# Editing a nanobody against a Curtobacterium DUF3168 domain-containing protein

Target, the DUF3168 domain-containing protein: MSTTLATSDLTKLRDEITAAITAAGITAVAYLPDRLNPPLALVQPGSPYIEPSKTSRPGAVRWAIHHEVILLVAPGDKRHQTVSLDALIEDSLGALVPFGIDQVAQPYSLQIGQNGPSYFAARIQLTTTR

Starting nanobody binder, numbered sequentially: QVQLVESGGGLVQSGDSLRLSCTASGRSISGYNMGWYRQAPGKRRELVADITTLDMLGYADSVKGRFTISRDNTKDTVYLQMNSLKPEDTAVYYCNAASNRDSGDYWGKGTQVTVSS

Folding the sequences together gives this model.
Amino acid sequence: MSTTLATSDLTKLRDEITAAITAAGITAVAYLPDRLNPPLALVQPGSPYIEPSKTSRPGAVRWAIHHEVILLVAPGDKRHQTVSLDALIEDSLGALVPFGIDQVAQPYSLQIGQNGPSYFAARIQLTTTR
Amino acid sequence: QVQLVESGGGLVQSGDSLRLSCTASGRSISGYNMGWYRQAPGKRRELVADITTLDMLGYADSVKGRFTISRDNTKDTVYLQMNSLKPEDTAVYYCNAASNRDSGDYWGKGTQVTVSS
């Protein structure tokens, strides 16, 4: 039986991911706010966002739905940022187990827009099959 | 299907600037997180910079402040402005349209950047 996605199903999944992170005590948002107050987690669609899963069969399409959880820590010296980011990653991974963790990419400097502030960040990649 | 073609590499001196371009065909890049990776001889391919569909810009520590990534969705082109180049920036630079899973990323064939002292 193929699974049909509705628009509300994608929003529901994004909200479930966000809620799991929030339940772990981490500020989490599903949409970029006007003001960022690290530490926080930002839940975004992946790239690609949705594709047929490799477990699909003729007449029974299953969907792979990809999300990225971007973790930001407050500015500071490099040692404190590194320790803070490691802790945020550990807590987030614990919360995200149900959502198909693919990997945590190498930490990096994340800049918000061409002229915006930069943060020390990590990216957790998720794939959920529906 | 996305096909990616890099251009703008070359031989330059330490302190010079270069601008790399990556033009996509087959599909619009507006739906993809785009990135630049590099690989020097004997080293792993590493992320240099990426840009999400929401213009969130990621940089490796080694290039932050010197390199700037940007995209022009109307031209299906991603750019890497590389300033204050150093010999350690010498590598093949690859354009990437990111994927989190089974379909795999789309990669260009790369463009060589060589920085002499």
């Amino acid at each position: 039986m193929s699974t049909t996605l509705a628009t509300s199903d994608l929003t529901k999944l994004r909200d479930e991911i966000t809620a799991a992170i929030t339940a772990a005590g981490i500020t989490a948002v599903a949409y970029l706010p006007d003001r960022l107050n690290p530490p926080l987690a930002l839940v975004q669609p992946g790239s690609p966002y949705i594709e047929p899963s490799k477990t699909s069969r003729p007449g029974a399409v299953r969907w792979a739905i990809h999300h990225e959880v971007i973790l930001l820590v407050a500015p500071g010296d490099k040692r404190h940022q590194t320790v803070s980011l490691d802790a945020l990653i550990e807590d987030s991974l614990g919360a995200l187990v149900p959502f198909g963790i693919d990997q945590v990419a190498q930490p990096y400097s994340l800049q918000i827009g061409q002229n915006g502030p930069s943060y020390f960040a990590a990216r957790i990649q998720l794939t959920t099959t529906r | 299907q996305v096909q990616l073609v890099e251009s703008g590499g070359g031989l330059v001196q330490s302190g010079d600037s270069l601008r790399l371009s990556c033009t996509a065909s087959g599909r619009s890049i507006s739906g993809y997180n785009m990135g630049w990776y590099r690989q020097a001889p004997g080293k792993r391919r590493e992320l240099v910079a990426d840009i999400t569909t929401l213009d969130m810009l990621g940089y490796a520590d080694s290039v932050k402040g010197r390199f700037t990534i940007s995209r022009d969705n109307t031209k299906d082109t991603v750019y890497l402005q590389m300033n204050s180049l150093k010999p350690e920036d010498t590598a093949v630079y690859y354009c990437n349209a990111a994927s989190n899973r089974d379909s795999g990323d789309y990669w260009g064939k790369g463009t060589q950047v060589t920085v002499s002292s």

All structures and changes in binding described here come from computation, not measurement.

## 1. D50Q/Y59H

Does D50Q/Y59H deserve priority when choosing binders to make?

Prediction: No, expected binding falls relative to the start.

In CDR2, binder D50 forms a salt bridge with target R123, and binder Y59 shares a backbone hydrogen bond with target S109. The mutant cannot be placed reliably. Neutralizing the aspartate is a plausible cause, though the histidine may also contribute. The start remains the parent sequence.

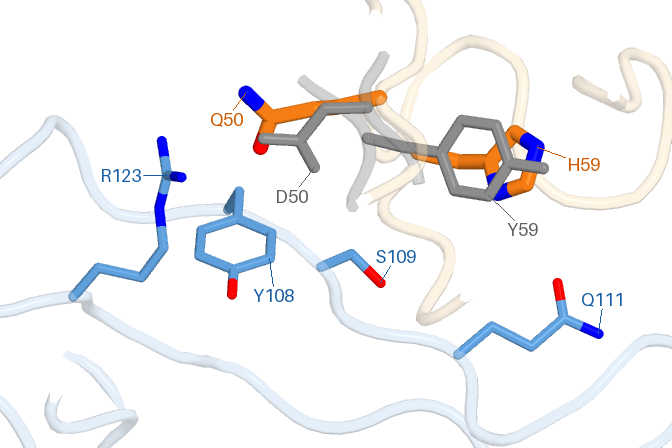
D50Q/Y59H is shown with old side chains gray, new ones orange, and target Y108, S109, Q111 and R123 blue. Dashes in these pictures mark polar contacts in a single prediction; the text follows the consensus of the predictions, so the two can differ.

## 2. D102Y/S103N

With D102Y/S103N in the binder, would the complex be more or less stable?

Prediction: About equally stable.

Binder position 102, in CDR3, rests against target K54 as either aspartate or tyrosine, suggesting that this contact needs no negative charge. Binder position 103 has no steady partner before or after. The parent sequence stays.

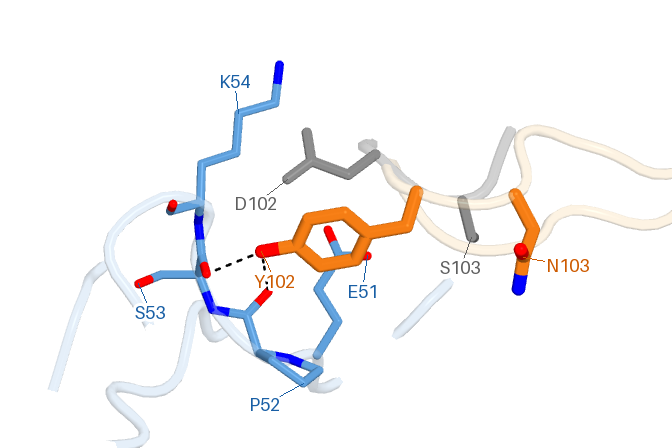
D102Y/S103N appears near target E51, S53 and K54, with the old binder overlaid on the new pose.

## 3. G31T/L54N

Could G31T/L54N weaken the interaction?

Prediction: Unlikely; it is expected to strengthen it.

Binder G31 only brushes target S47, as binder L54 does target Q44, and neither replacement makes a lasting contact. Elsewhere, binder A98 now packs against target S47, so the benefit may be indirect. Both edits enter the parent sequence.

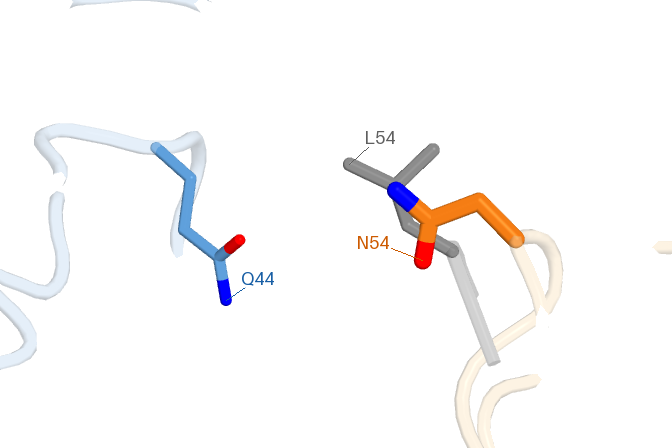
L54N is shown with target Q44.

## 4. A98S/N100G

What's the binding verdict on A98S/N100G?

Prediction: Indifferent, with no real change.

Binder S98 hydrogen-bonds to target S47 where alanine packed, and binder D105 gains a bond to the same serine. Binder position 100 only grazes the target around Y49 in either form. Added hydrogen bonds need not help, perhaps because polar groups must give up water to form them. Neither edit is kept.

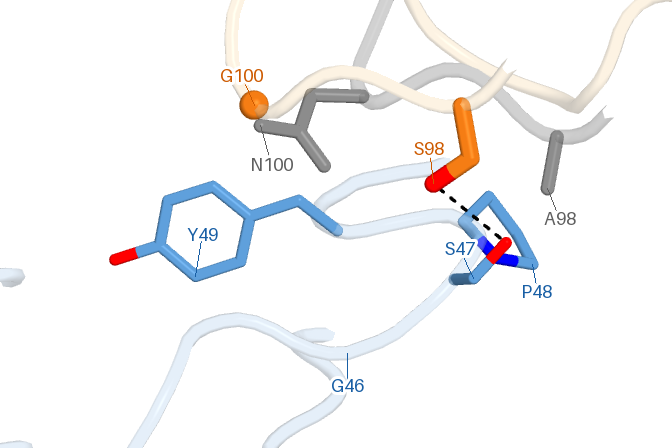
A98S/N100G is shown beside target G46, S47, P48 and Y49.

## 5. L57Q/G58W

Does L57Q/G58W disrupt association with the target?

Prediction: Yes, severely.

Binder L57 pairs its backbone with target Q111 and packs against target Q111 and G113. Binder G58 lies close to target Y108, S109 and R123. No trustworthy pose emerges for the mutant, but tryptophan could crowd the paired strands, and glutamine may fit less well than leucine. The pair is dropped.

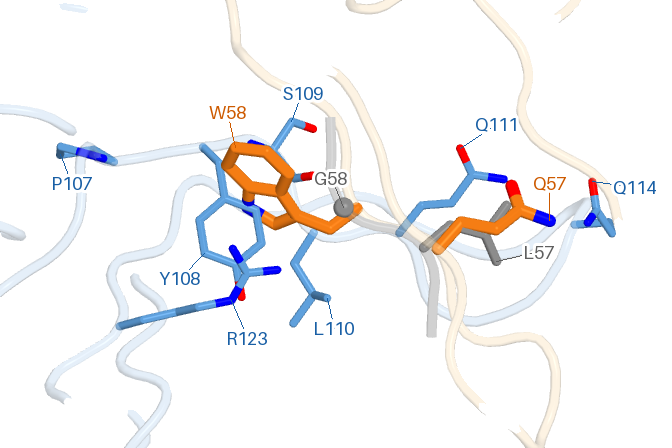
L57Q/G58W is overlaid on the earlier pose, near target Y108, S109, Q111 and R123.

## 6. L57I/S99N

Should L57I/S99N be a priority for production?

Prediction: No, computed binding drops.

Isoleucine keeps binder position 57 hydrophobic but branches nearer the backbone, which might disturb the fit against target Q111. Binder S99 lightly touches target S47 and P48 in the parent sequence. The mutant's placement is uncertain, and the two effects cannot be separated. Neither edit is carried forward.

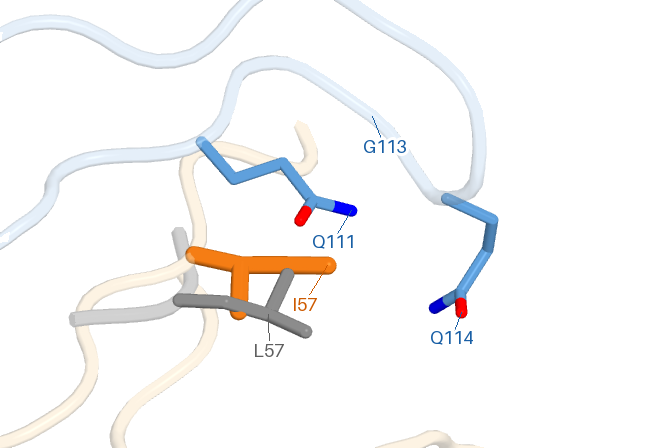
L57I is shown with target Q111, G113 and Q114.

## 7. D50L/Y59K

Would D50L/Y59K make the complex more or less stable?

Prediction: Much less stable.

Leucine cannot replace binder D50's salt bridge to target R123, and lysine brings positive charge to the same region. That may explain the loss, although the mutant has no dependable pose to inspect. The parent sequence is unchanged.

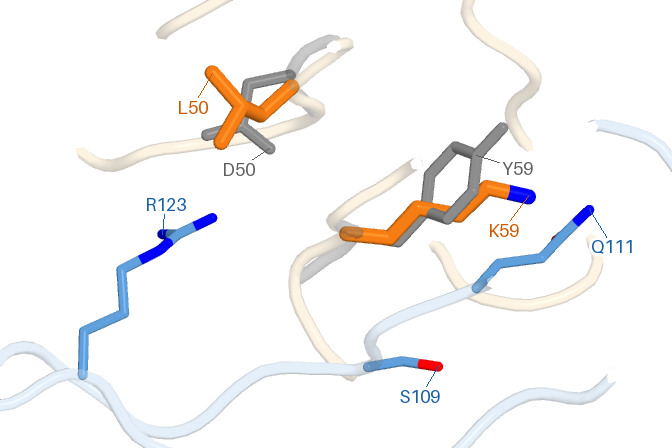
D50L/Y59K is laid onto the earlier pose beside target S109, Q111 and R123.

## 8. T31D/L57M

Might T31D/L57M loosen the binder's hold?

Prediction: Yes, it likely weakens it greatly.

Binder T31 has no steady contact to lose, whereas binder L57 lies against target Q111 and G113. Flexible methionine may fit there less well, but the new charge could also matter, and the mutant's contacts are unresolved. Both edits are discarded.

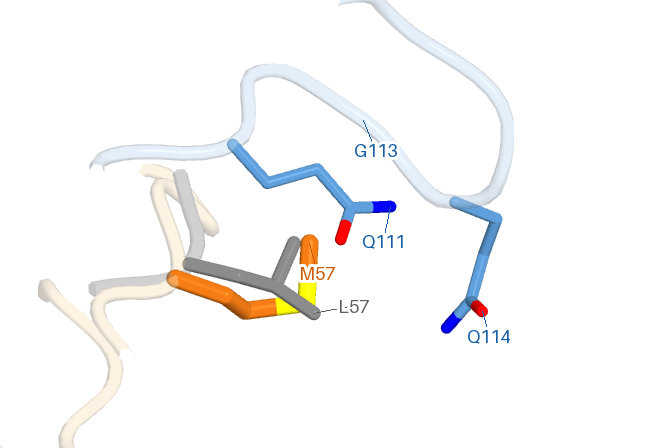
L57M appears alongside target Q111, G113 and Q114.

## 9. Y59D/N100L

What is the verdict on Y59D/N100L?

Prediction: Unfavorable, with far weaker modelled binding.

Binder Y59 pairs with the backbone of target S109, while binder N100 merely skims target P48, Y49 and I50. The mutant finds no convincing position. A backbone bond can still depend on its side chain, and aspartate, which favors strands less than tyrosine does, may undermine this one. The parent sequence stands.

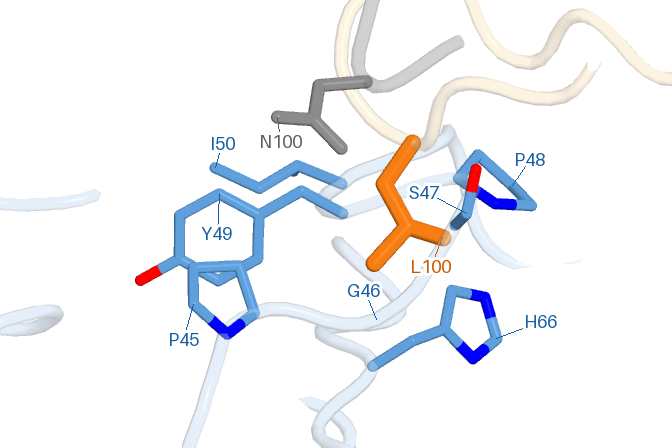
N100L is superimposed on the earlier pose near target P48, Y49, I50 and H66.

## 10. Y59V/N100Y

Does Y59V/N100Y interfere with association?

Prediction: Yes, association is strongly disrupted.

Again the new contacts cannot be assigned. Valine suits strands, so strand preference alone is an incomplete explanation. Every mutant replacing binder Y59 fares worse, suggesting that its aromatic side chain matters, though each carries a second edit. This pair is also left behind.

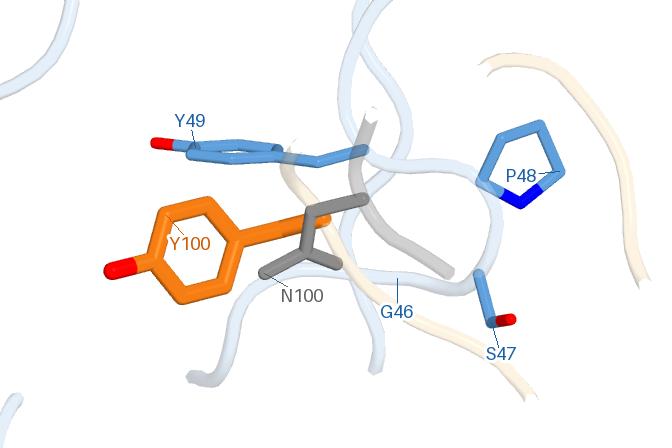
N100Y is shown near target G46, S47, P48 and Y49.

## 11. A98G/D102S

Is A98G/D102S worth prioritizing?

Prediction: Yes, expected binding rises sharply.

Binder G98 gives up most of alanine's contact with target S47, and binder position 102 has no steady partner before or after. The gains lie nearby: binder S99 forms a backbone hydrogen bond with target S47, while binder R101 packs against target H66 and makes a salt bridge with the target's own D102.

Glycine's flexibility and the removal of a negative charge may let CDR3 settle differently. Both edits join the parent sequence.

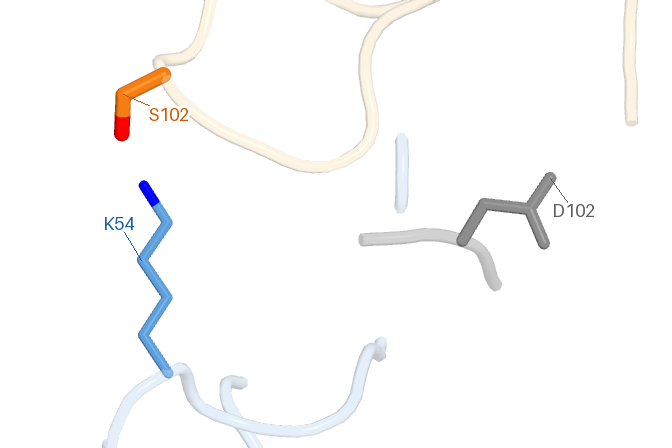
Binder edit D102S appears with target K54, the old binder overlaid on the new pose.

## 12. N33Y/G104S

If N33Y/G104S went into the binder, would the complex gain or lose stability?

Prediction: It would be more stable.

Binder Y33 retains asparagine's packing and backbone hydrogen bond with target S47. Its longer side chain also hydrogen-bonds to target Q44 and the P45 backbone, and meets target E68. Binder S104 gains a hydrogen bond to target E51, which glycine scarcely reached, as binder S103 loses its own.

Elsewhere, binder N54 bonds to target Q44, and binder R101 engages target E68 and the L126 backbone. Either edit could be responsible, and both are kept.

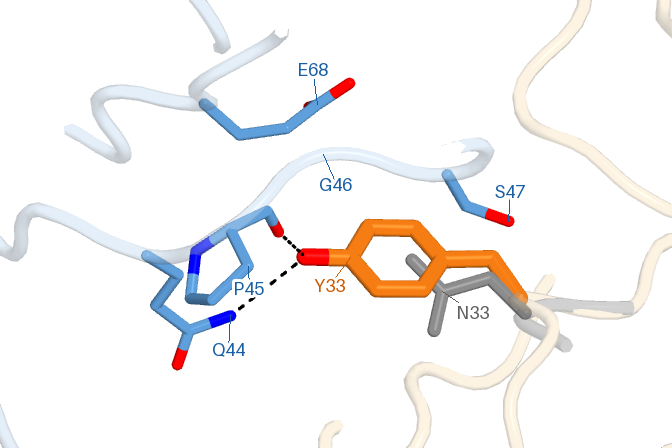
N33Y is shown among target Q44, P45, G46, S47 and E68.

## 13. R101P/D105N

Could R101P/D105N weaken the interaction?

Prediction: Unlikely; the modelled interaction strengthens.

Binder R101 gives up its salt bridge to target E68 and hydrogen bonds to target H66, H67 and L126. Proline instead lies against target D102, Q103 and Q125. Binder N100 steps in, packing against target H66 and Q125 and bonding to the H67 backbone. Binder position 105 loses its faint contact with target S47 and P48.

Proline may hold the loop in a useful shape, though removing aspartate's charge could also help. This mutant becomes the parent sequence.

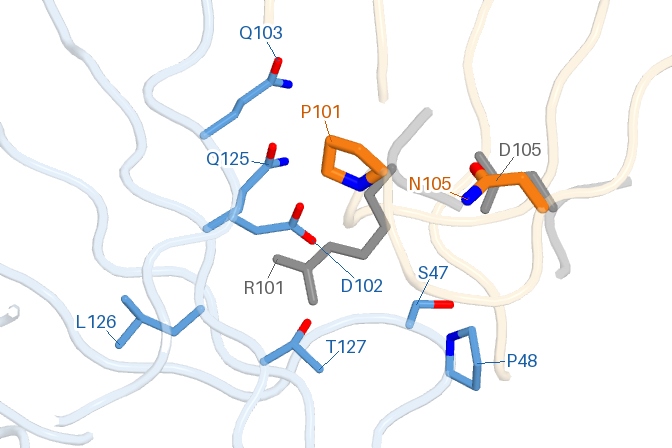
R101P/D105N is shown with target S47, P48, D102, Q103 and Q125.

## 14. L57M/S99P

How does binding fare with L57M/S99P?

Prediction: Unfavorably; it becomes far weaker.

Binder S99 now uses its backbone to hydrogen-bond with target S47 and Q125. Proline lacks an amide hydrogen and restricts backbone shape, so it could break this arrangement. Methionine may also disturb binder L57's packing against target Q111 and Q114. The mutant yields no reliable pose and is set aside.

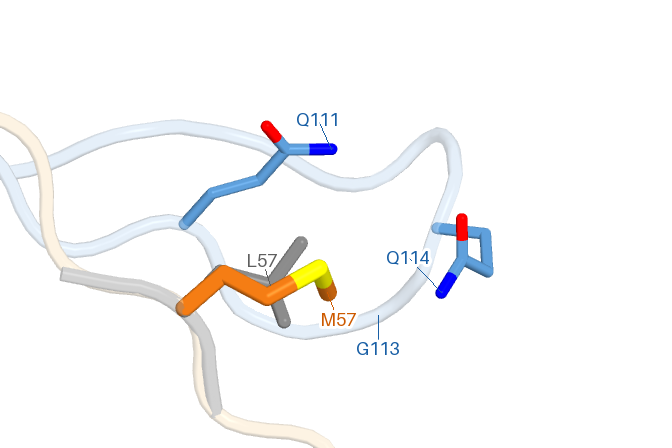
L57M is drawn next to target Q111, G113 and Q114.

## 15. Y33R/G98L

Does Y33R/G98L disrupt the binder's association?

Prediction: Yes, by a wide margin.

Binder R33 loses tyrosine's contacts with target P45, G46 and S47 and puts positive charge near target R123, probably causing repulsion. Binder L98 packs against target P48 and binder A97 bonds to target S47, but binder N100 loses its hold on target H67, Q125 and L126. Leucine's bulk may displace the loop. Neither edit is kept.

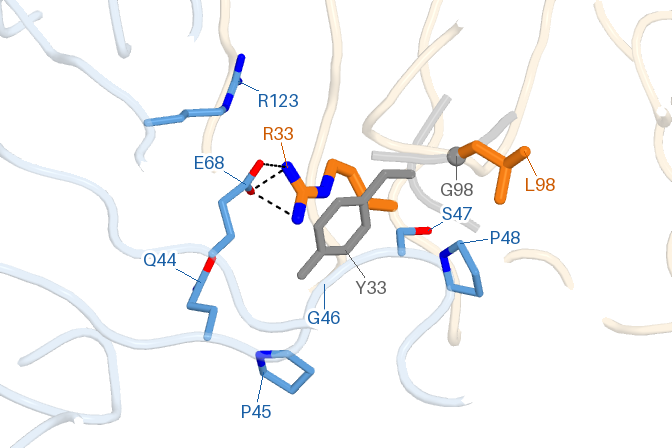
Y33R/G98L is shown with target P45, S47, P48 and R123.

## What this target wants

The best design carries G31T/N33Y/L54N/A98G/R101P/D102S/G104S/D105N. It has a confidently modelled interface and is predicted to bind far better than the start.

Its sequence: QVQLVESGGGLVQSGDSLRLSCTASGRSISTYYMGWYRQAPGKRRELVADITTNDMLGYADSVKGRFTISRDNTKDTVYLQMNSLKPEDTAVYYCNAGSNPSSSNYWGKGTQVTVSS

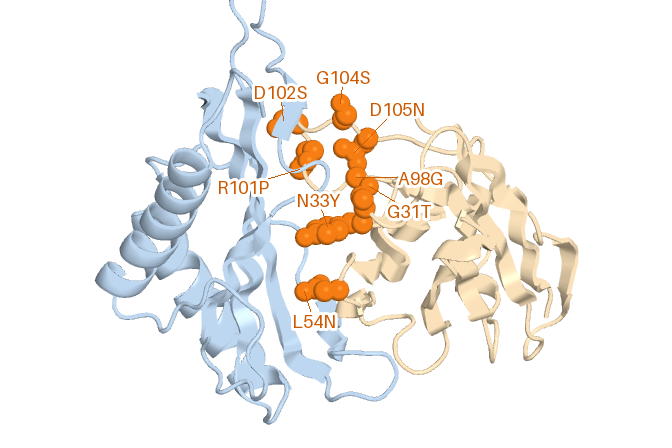
The whole complex shows the target in pale blue, the binder in pale orange, and side chains that differ from the start as orange spheres.

The predictions favor preserving CDR2, where binder D55, L57 and Y59 pair their backbones with target G113, Q111 and S109. They favor keeping that leucine and tyrosine, with hydrophobic binder M56 against target L32, L42, L110 and I112. Acidic binder D50 and D61 complement target R123 and K78.

In CDR1, the preferred design places binder Y33 against target P45 through S47. In CDR3, it combines flexible G98 and rigid P101 with small polar residues: binder S99, N100, S102 and S104 hydrogen-bond to target S47, H67, D102 and E51, respectively.

The predictions disfavor binders that neutralize D50, replace L57 or Y59, add bulk at 58 or 98, or place positive charge at 33 or proline at 99. Because every mutant carries two edits, these single-position preferences remain inferences.